Designing a minibinder against Immunity protein 8

An acidic surface mixed with aromatic and aliphatic side chains poses an awkward chemical problem: a binder has to cover the oily groups without stranding carboxylates away from water. Such a site lies on Immunity protein 8, from Actinomycetes.

Target sequence: MHAEIRYLHTPDMEPDTYVPDDPDRFLFLVQMLAGPVGEPGEESFDFEVCTPGWLHQQVQQDGLRNGRHHVIVDTFDWPALQTYFQNLVATCTGADWNEVSAKLARYGRWEFEDYTPAPDKA

Starting binder, 66 residues: DRRERLLEPHERFKKRMRERFRATYELRKERFVELGGDASDYPEFQERNFEALEQRMKRRREERLQ

The predicted pose of the binder on its target:
């Protein structure tokens, strides 16, 4: 089974016109909506796209930062980012959607990753 | 559409996100249950995820102004 990208949301900017105020220090969200090829459905995987300079500033402020779900880039290059996401979904394959989504969740913040069932029903 | 093009990126995202989540609500709820969730918890789970995303977007905007 393979994933395909349904849509890439960029809530912080418009990729066609975006010019970072500081080319060495920026951050924006990409929400990737992906689902199984040839089947209905989609799930979200969120990525923090940032530069080393922005990440350095955050570490200086907070002491440390867990880098999970980050995509670290040298420059803003939307075609290169689109290629990255296409390659990611092409390599995250499996027997079913459970396996595929678990692999994608290694890289992006999956919409279901933090659910904790109520313990009184167990 | 021309009206949508005049919206800020954040507002365009919220509109598109609500439309897509509405269209895919039952499929997402089915996945939530498949993953061990209680179906009656799904509306609150989805709302908490949206609220958490809103907070991350707000923080990113504040950091860009620094």
């Amino acid at each position: 089974m393979h994933a395909e990208i349904r849509y890439l949301h960029t809530p912080d900017m418009e990729p066609d016109t975006y010019v970072p105020d500081d080319p060495d220090r920026f951050l924006f969200l990409v929400q990737m909506l992906a689902g199984p090829v040839g089947e209905p459905g989609e799930e979200s995987f969120d990525f923090e796209v940032c530069t080393p300079g922005w990440l350095h500033q955050q570490v200086q402020q907070d002491g440390l930062r867990n880098g999970r779900h980050h995509v670290i880039v040298d420059t803003f290059d939307w075609p290169a980012l689109q290629t990255y996401f296409q390659n990611l979904v092409a390599t995250c394959t499996g027997a079913d959607w459970n396996e595929v989504s678990a692999k994608l969740a290694r890289y992006g913040r999956w919409e279901f990753e933090d659910y904790t069932p109520a313990p009184d029903k167990a | 559409d021309r009206r949508e093009r005049l919206l800020e990126p954040h507002e365009r995202f919220k509109k598109r996100m609500r439309e897509r989540f509405r269209a895919t609500y039952e499929l997402r709820k089915e996945r939530f249950v498949e993953l061990g969730g209680d179906a009656s918890d799904y509306p609150e789970f989805q709302e908490r995820n949206f609220e958490a995303l809103e907070q991350r977007m707000k923080r990113r905007r504040e950091e860009r102004l620094q």

All structures and binding outcomes described here were predicted by computer rather than measured.

The starting design laid two helices against the target. From helix 1, binder F13 met target H9, P11 and Q31, while binder R20, R28 and R31 faced an acidic patch formed by target E42, E43 and E111. On either side of the connecting loop, binder F32, L35 and F45 gathered around target F112. Helix 2 ran back toward target D12. Each mutant was compared with the reference, meaning the best design up to that point, and every substitution was in the binder.

1. When R31→W and R56→Q were introduced into the starting design, predicted binding declined sharply. Binder R31 had paired with target E43 and hydrogen-bonded to target N98 and S101, while binder R56, in helix 2, had paired with target D46. The mutant could not be placed reliably, so its contacts were unknown. Losing positive charge against an acidic surface was a plausible cause, though neither substitution could be singled out.

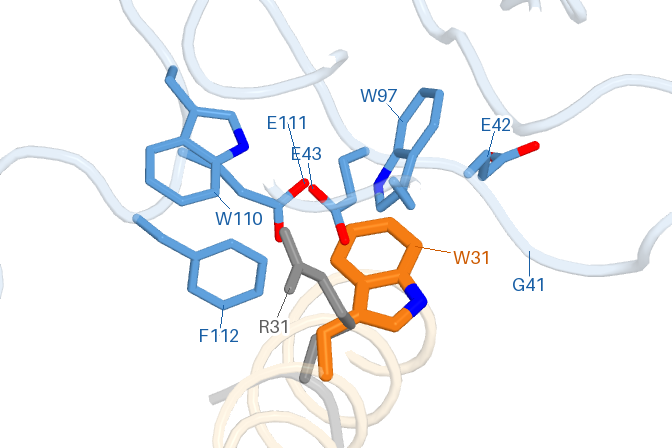
R31→W, overlaid on the earlier pose near target E43, W97 and F112, with the old side chain gray, the new one orange and target residues blue. Only one of the repeated predictions is pictured each time, with dashes for its possible hydrogen bonds; the description keeps to bonds found in a majority of the models.

2. According to the prediction, R20→M with F32→Y made the binder far worse at holding the target. In helix 1, R20 had rested on target L33 and formed a salt bridge with target E42, and binder F32 had lain against target F112 and Y115. No dependable arrangement emerged for the mutant. Methionine cannot form a salt bridge and tyrosine needs room for its hydroxyl, so either might have been responsible.

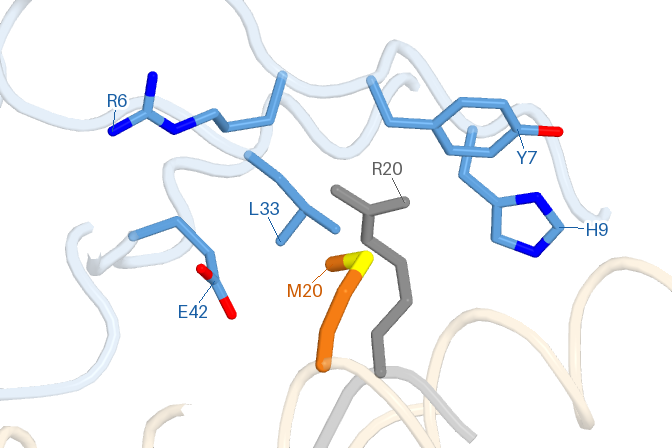
R20→M beside target Y7, H9, L33 and E42.

3. Of the reference and the mutant carrying H10→N and M17→N, the better predicted binder was the mutant. In helix 1, M17 had only grazed target H9 and Q31, whereas the new asparagine hydrogen-bonded to that glutamine. Binder position 10 lost its backbone hydrogen bond to target P11. Binder F21 also settled onto target L33, and binder F13 drew away from target Q31. Pairing amide with amide may have helped, but the substitutions were not separated. Both were carried forward in the new reference.

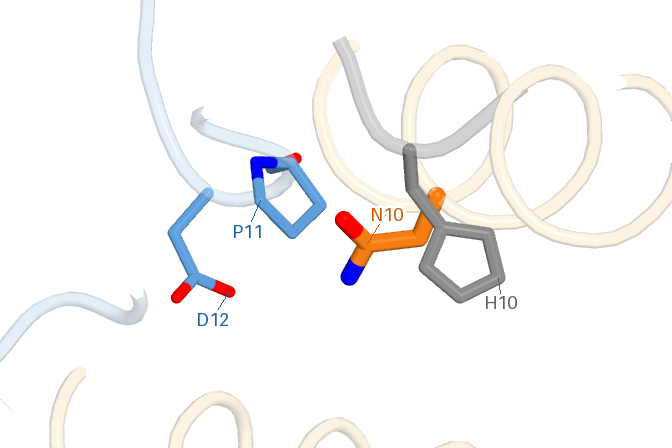
H10→N next to target P11 and D12.

4. Given F32→M and G37→V, the mutant was expected to fall far short of the reference in binding. Binder M32 still reached target F112 and Y115, and V37, in the binder's loop, now pressed on that tyrosine. Helix 1 gained packing on target P40 and E111, but binder D38 lost a backbone hydrogen bond to target Y115. These contacts did not readily explain so large a drop. Loss of the aromatic ring or of glycine's backbone freedom might have.

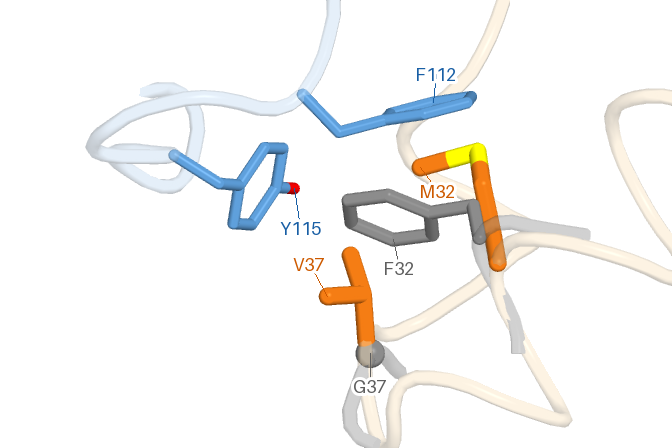
F32→M and G37→V with target F112 and Y115.

5. With F13→H and F21→I placed in helix 1, modelled binding fell steeply. Binder F13 had covered target H9 and P11, whereas histidine lay against target P11 and E14. Binder F21 had leaned on target L33, but isoleucine merely brushed target Q31. Binder R20 picked up target Y7, and the bond from binder D38 was again lost. Trading large nonpolar rings for a polar ring and a smaller, branched side chain probably loosened the fit.

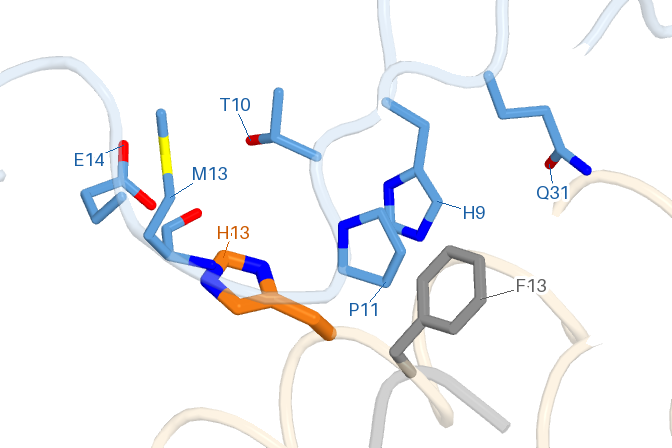
F13→H among target H9, P11, E14 and Q31.

6. By the prediction, R5→E left the binder no better or worse at holding the target. Neither side chain, near the start of helix 1, made a lasting contact with it, although distant binder R64 gained a hydrogen bond to the backbone of target L27. Charge reversal seemed tolerable at a position outside the interface. The reference was kept.

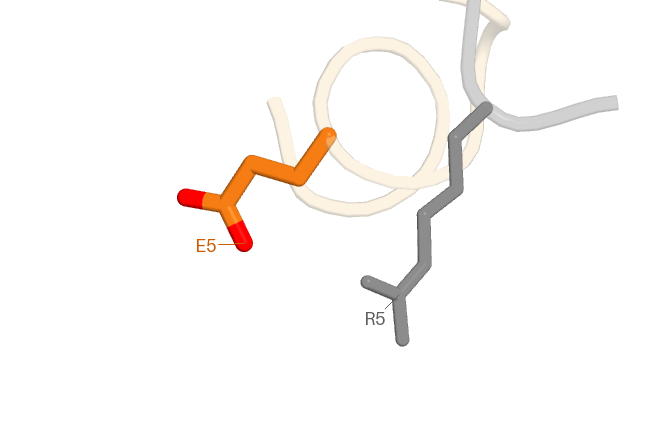
R5→E, with the old binder overlaid on the new pose and no target residue near enough to draw.

7. Between the reference and the mutant with R31→M and R64→I, the reference was by far the better predicted binder. The mutant sat differently on the target. Binder position 31 left target E43, W97 and F112 for target R25 and W54, while position 64, in helix 2, moved from the fringe of target D12 and L27 onto target P40. The shift suggested that the polar bonds of binder R31, which methionine could not reproduce, helped set the orientation.

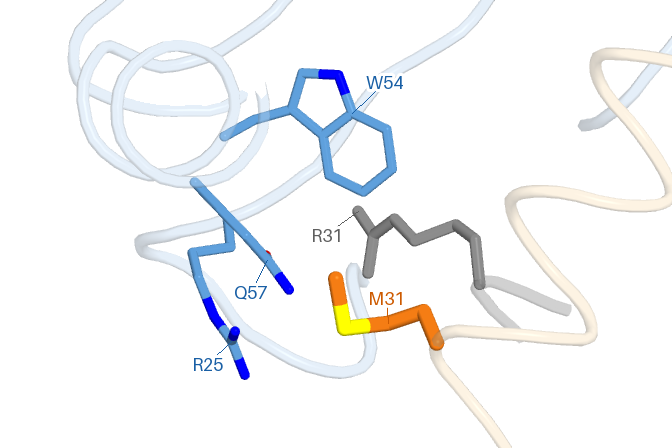
R31→M near target R25, W54 and Q57, with the old binder overlaid on the new pose.

8. Given F45→Y, the mutant was expected to roughly equal the reference in binding. This helix 2 ring stayed against target E111, F112 and Y115, and tyrosine added a hydrogen bond to the backbone of target E111. Binder D38, however, lost its bond to target Y115. The changes may have cancelled, or the new bond may only have repaid the cost of taking a hydroxyl out of water. The reference stood.

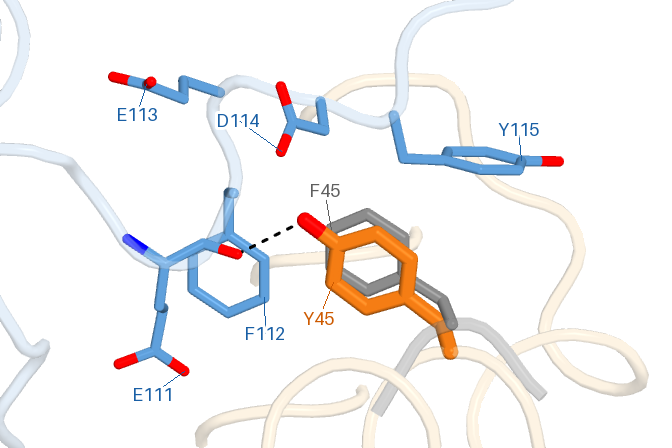
F45→Y alongside target E111, F112 and Y115.

9. When L6→M and F13→L were introduced into helix 1, computed binding dropped greatly. Binder L6 had made no persistent contact, whereas F13 had rested on target H9 and P11. The mutant's position was too uncertain for contacts to be read. Suspicion fell mainly on binder position 13, where leucine kept the hydrophobic character but lacked the flat face of a ring.

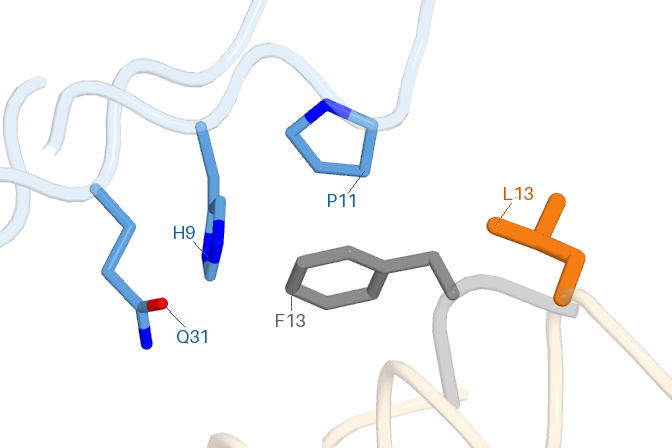
F13→L, overlaid on the earlier pose beside target H9, P11 and Q31.

10. According to the prediction, R31→L and R56→Y made the binder much worse at holding the target. Neither replacement could supply the salt bridges that the arginines had made to target E43 and D46, and no trustworthy complex was obtained. As in mutant 1, uncharged bulk appeared to be a poor exchange for arginine at one or both positions.

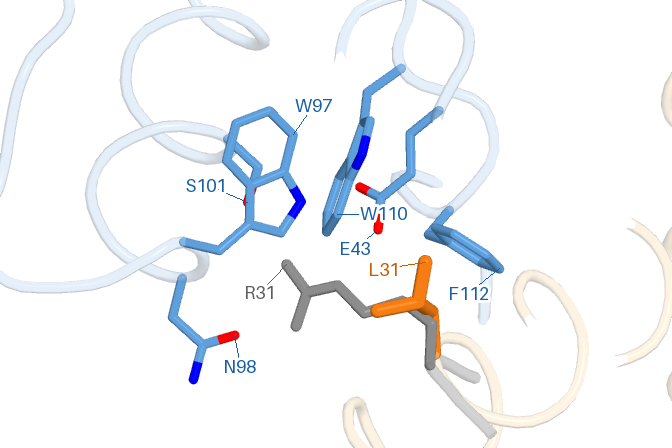
R31→L, overlaid on the earlier pose among target E43, W97, N98, S101 and F112.

11. Of the reference and the L35→T mutant, neither was clearly the better predicted binder. At the end of helix 1, leucine had touched target W110 and F112, and the smaller threonine retained only the tryptophan. Coverage of target F112 from this position was apparently dispensable, perhaps because binder F32 and F45 also provided it. Leucine stayed in the reference.

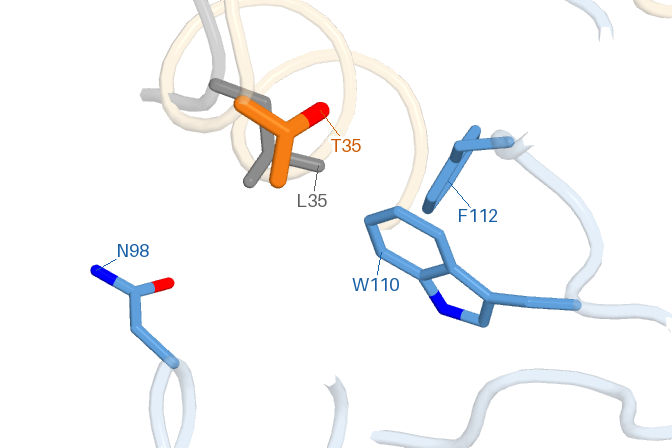
L35→T near target N98, W110 and F112.

12. Given P9→L and F45→Y, the mutant was expected to surpass the reference in binding. Binder P9 had made no stable contact from helix 1, but leucine lay against target M13 and E14. Nearby, binder L6 met target D12, binder N10 bonded to the backbone of target P11, and binder R12 paired with target E14. Binder Y45 again bonded to the backbone of target E111. Since F45→Y alone had changed little, P9→L was the likelier contributor, perhaps through added packing and a more regular helix. Both entered the new reference.

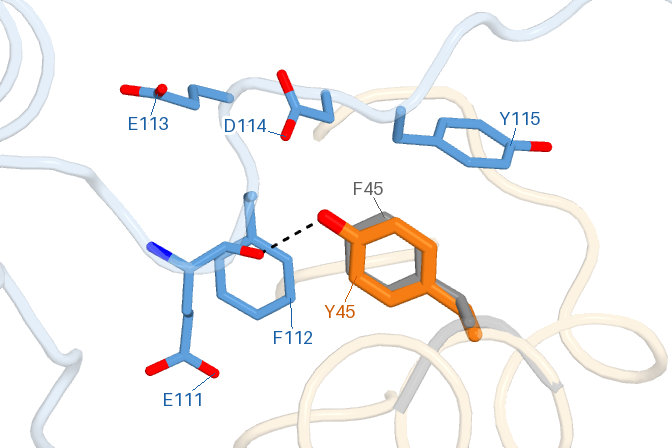
F45→Y beside the target loop running from E111 to Y115.

13. Once F13→P and D41→L were introduced, predicted binding declined severely. Binder F13 had spanned target H9, P11 and Q31, while proline scarcely reached the histidine. In helix 2, position 41 lost its faint contact with target Y115. The middle of helix 1 gained some packing, but binder R2, L6 and L9 let go of target D21, D12 and M13, respectively. Proline, lacking a backbone amide hydrogen, may have distorted the helix as well as removing the aromatic ring.

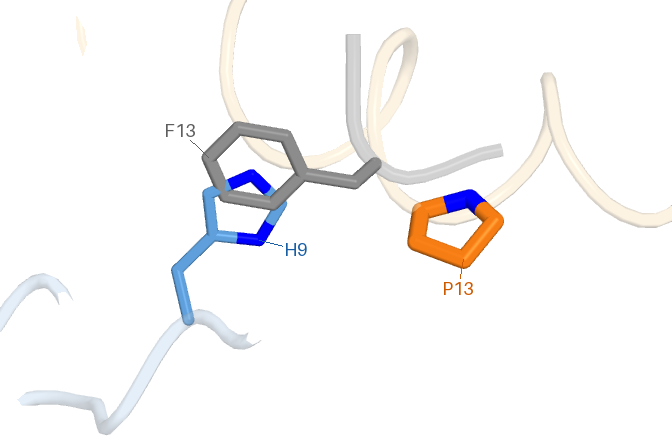
F13→P near target H9, with the old binder overlaid on the new pose.

14. In the prediction, R28→I with D41→I left the binder far less able to hold the target. From helix 1, R28 had formed salt bridges with target E42 and E111 and hydrogen-bonded to the backbone of the former. Binder D41 had only skimmed target Y115. The mutant found no convincing placement. Loss of the arginine, which linked separate acidic loops of the target, seemed the more probable cause.

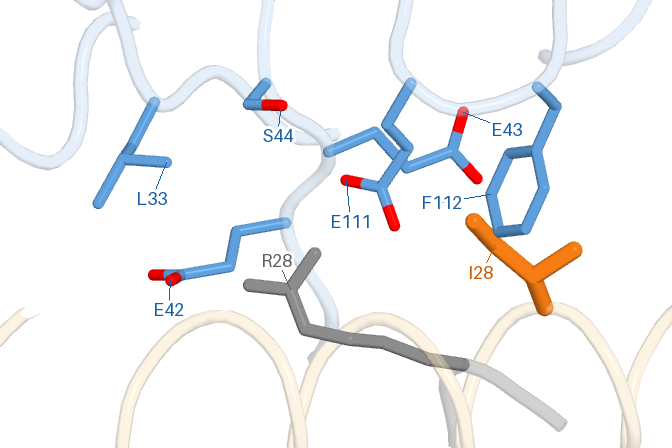
R28→I, overlaid on the earlier pose near target E42, E43 and E111.

15. Comparing the reference with the R60→T mutant, the prediction favored the mutant as a binder. Threonine gave up this helix 2 arginine's salt bridges to target D12 and E48 but stayed against target L27 and L29. Binder R64 now paired with target D12, binder L9 also reached that aspartate, and binder M57 met target L29. A compact side chain may have suited the leucine patch and let its neighbors settle. This mutant became the reference.

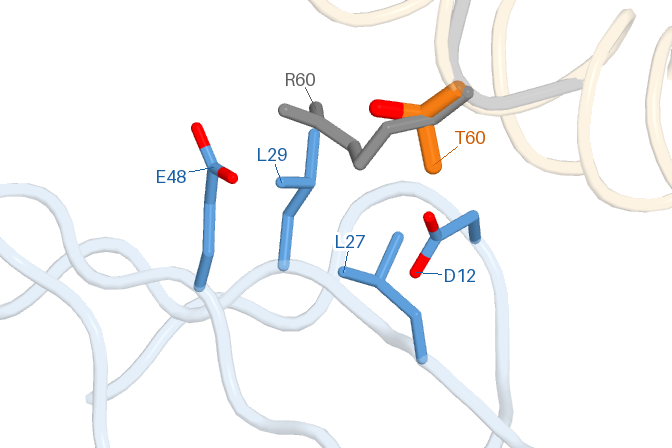
R60→T among target D12, L27, L29 and E48.

16. With R16→E and Y45→F, the mutant was expected to bind about as well as the reference. In helix 1, R16 had lacked a regular partner, and glutamate only brushed target H9. Phenylalanine kept the ring packing but lost the hydrogen bond to target E111, again suggesting that the hydroxyl mattered little. Contacts from binder G36 to target Y115 and from binder E63 to target W54 also lapsed. Neither substitution was kept.

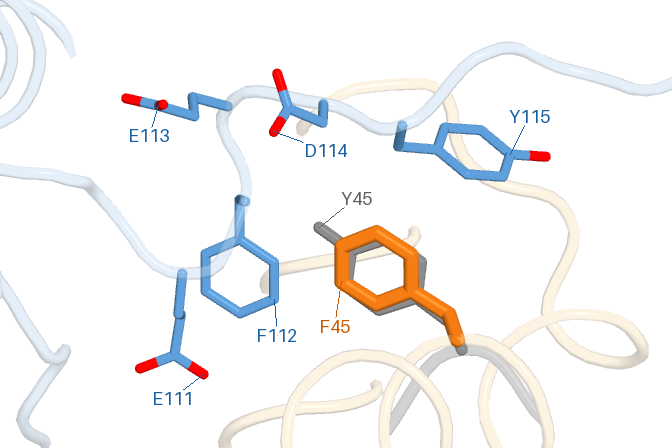
Y45→F with target E111, F112 and Y115.

17. When R16→Y was introduced, predicted binding held steady. Tyrosine rested on target H9, where arginine had made no lasting contact. The added packing brought no evident benefit, perhaps because the position lay at the rim of the interface, and the reference was unchanged.

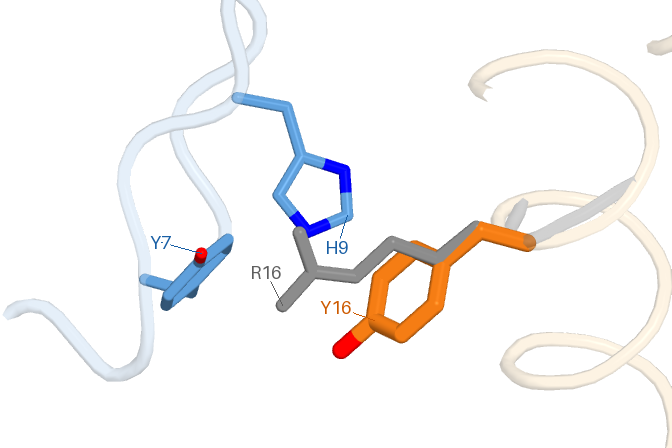
R16→Y beside target Y7 and H9.

The best design overall was mutant 15, which carried P9→L, H10→N, M17→N, F45→Y and R60→T. It was predicted to bind far better than the starting design, and its interface was modelled with confidence.

Final sequence: DRRERLLELNERFKKRNRERFRATYELRKERFVELGGDASDYPEYQERNFEALEQRMKRTREERLQ

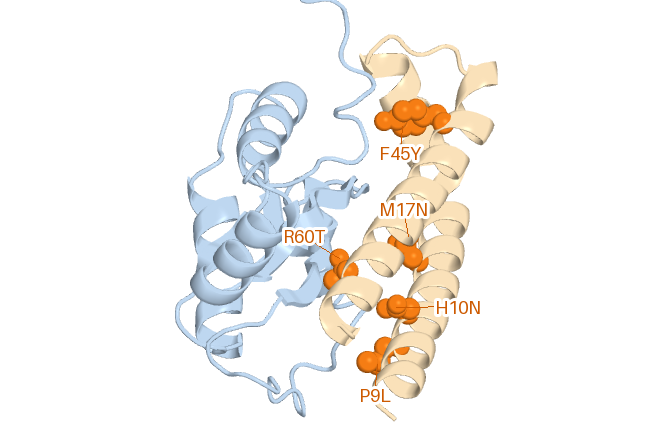
The whole final complex, with the target pale blue, the binder pale orange and side chains that differ from the start as orange spheres.

The predictions favored a binder with arginines at positions 20, 28, 31 and 56, facing target E42, E43, E111 and D46. They also favored phenylalanine at binder position 13, over target H9 and P11, and at position 32, against target F112 and Y115. Every mutant that replaced one of these residues fared far worse, although each carried a second substitution, so their individual importance remained an inference. Binder position 45 accepted phenylalanine or tyrosine, and positions 5, 16 and 35 tolerated the replacements tried.

Around that core, the favored designs had leucine rather than proline at binder position 9, asparagines at 10 and 17 near target P11 and Q31, and a small threonine at 60 against target L27 and L29. The predictions argued against exchanging the central arginines for uncharged residues and, less directly, against proline in the contacting part of helix 1 or valine in place of binder G37. An extra hydrogen bond or salt bridge was not in itself enough to improve predicted binding.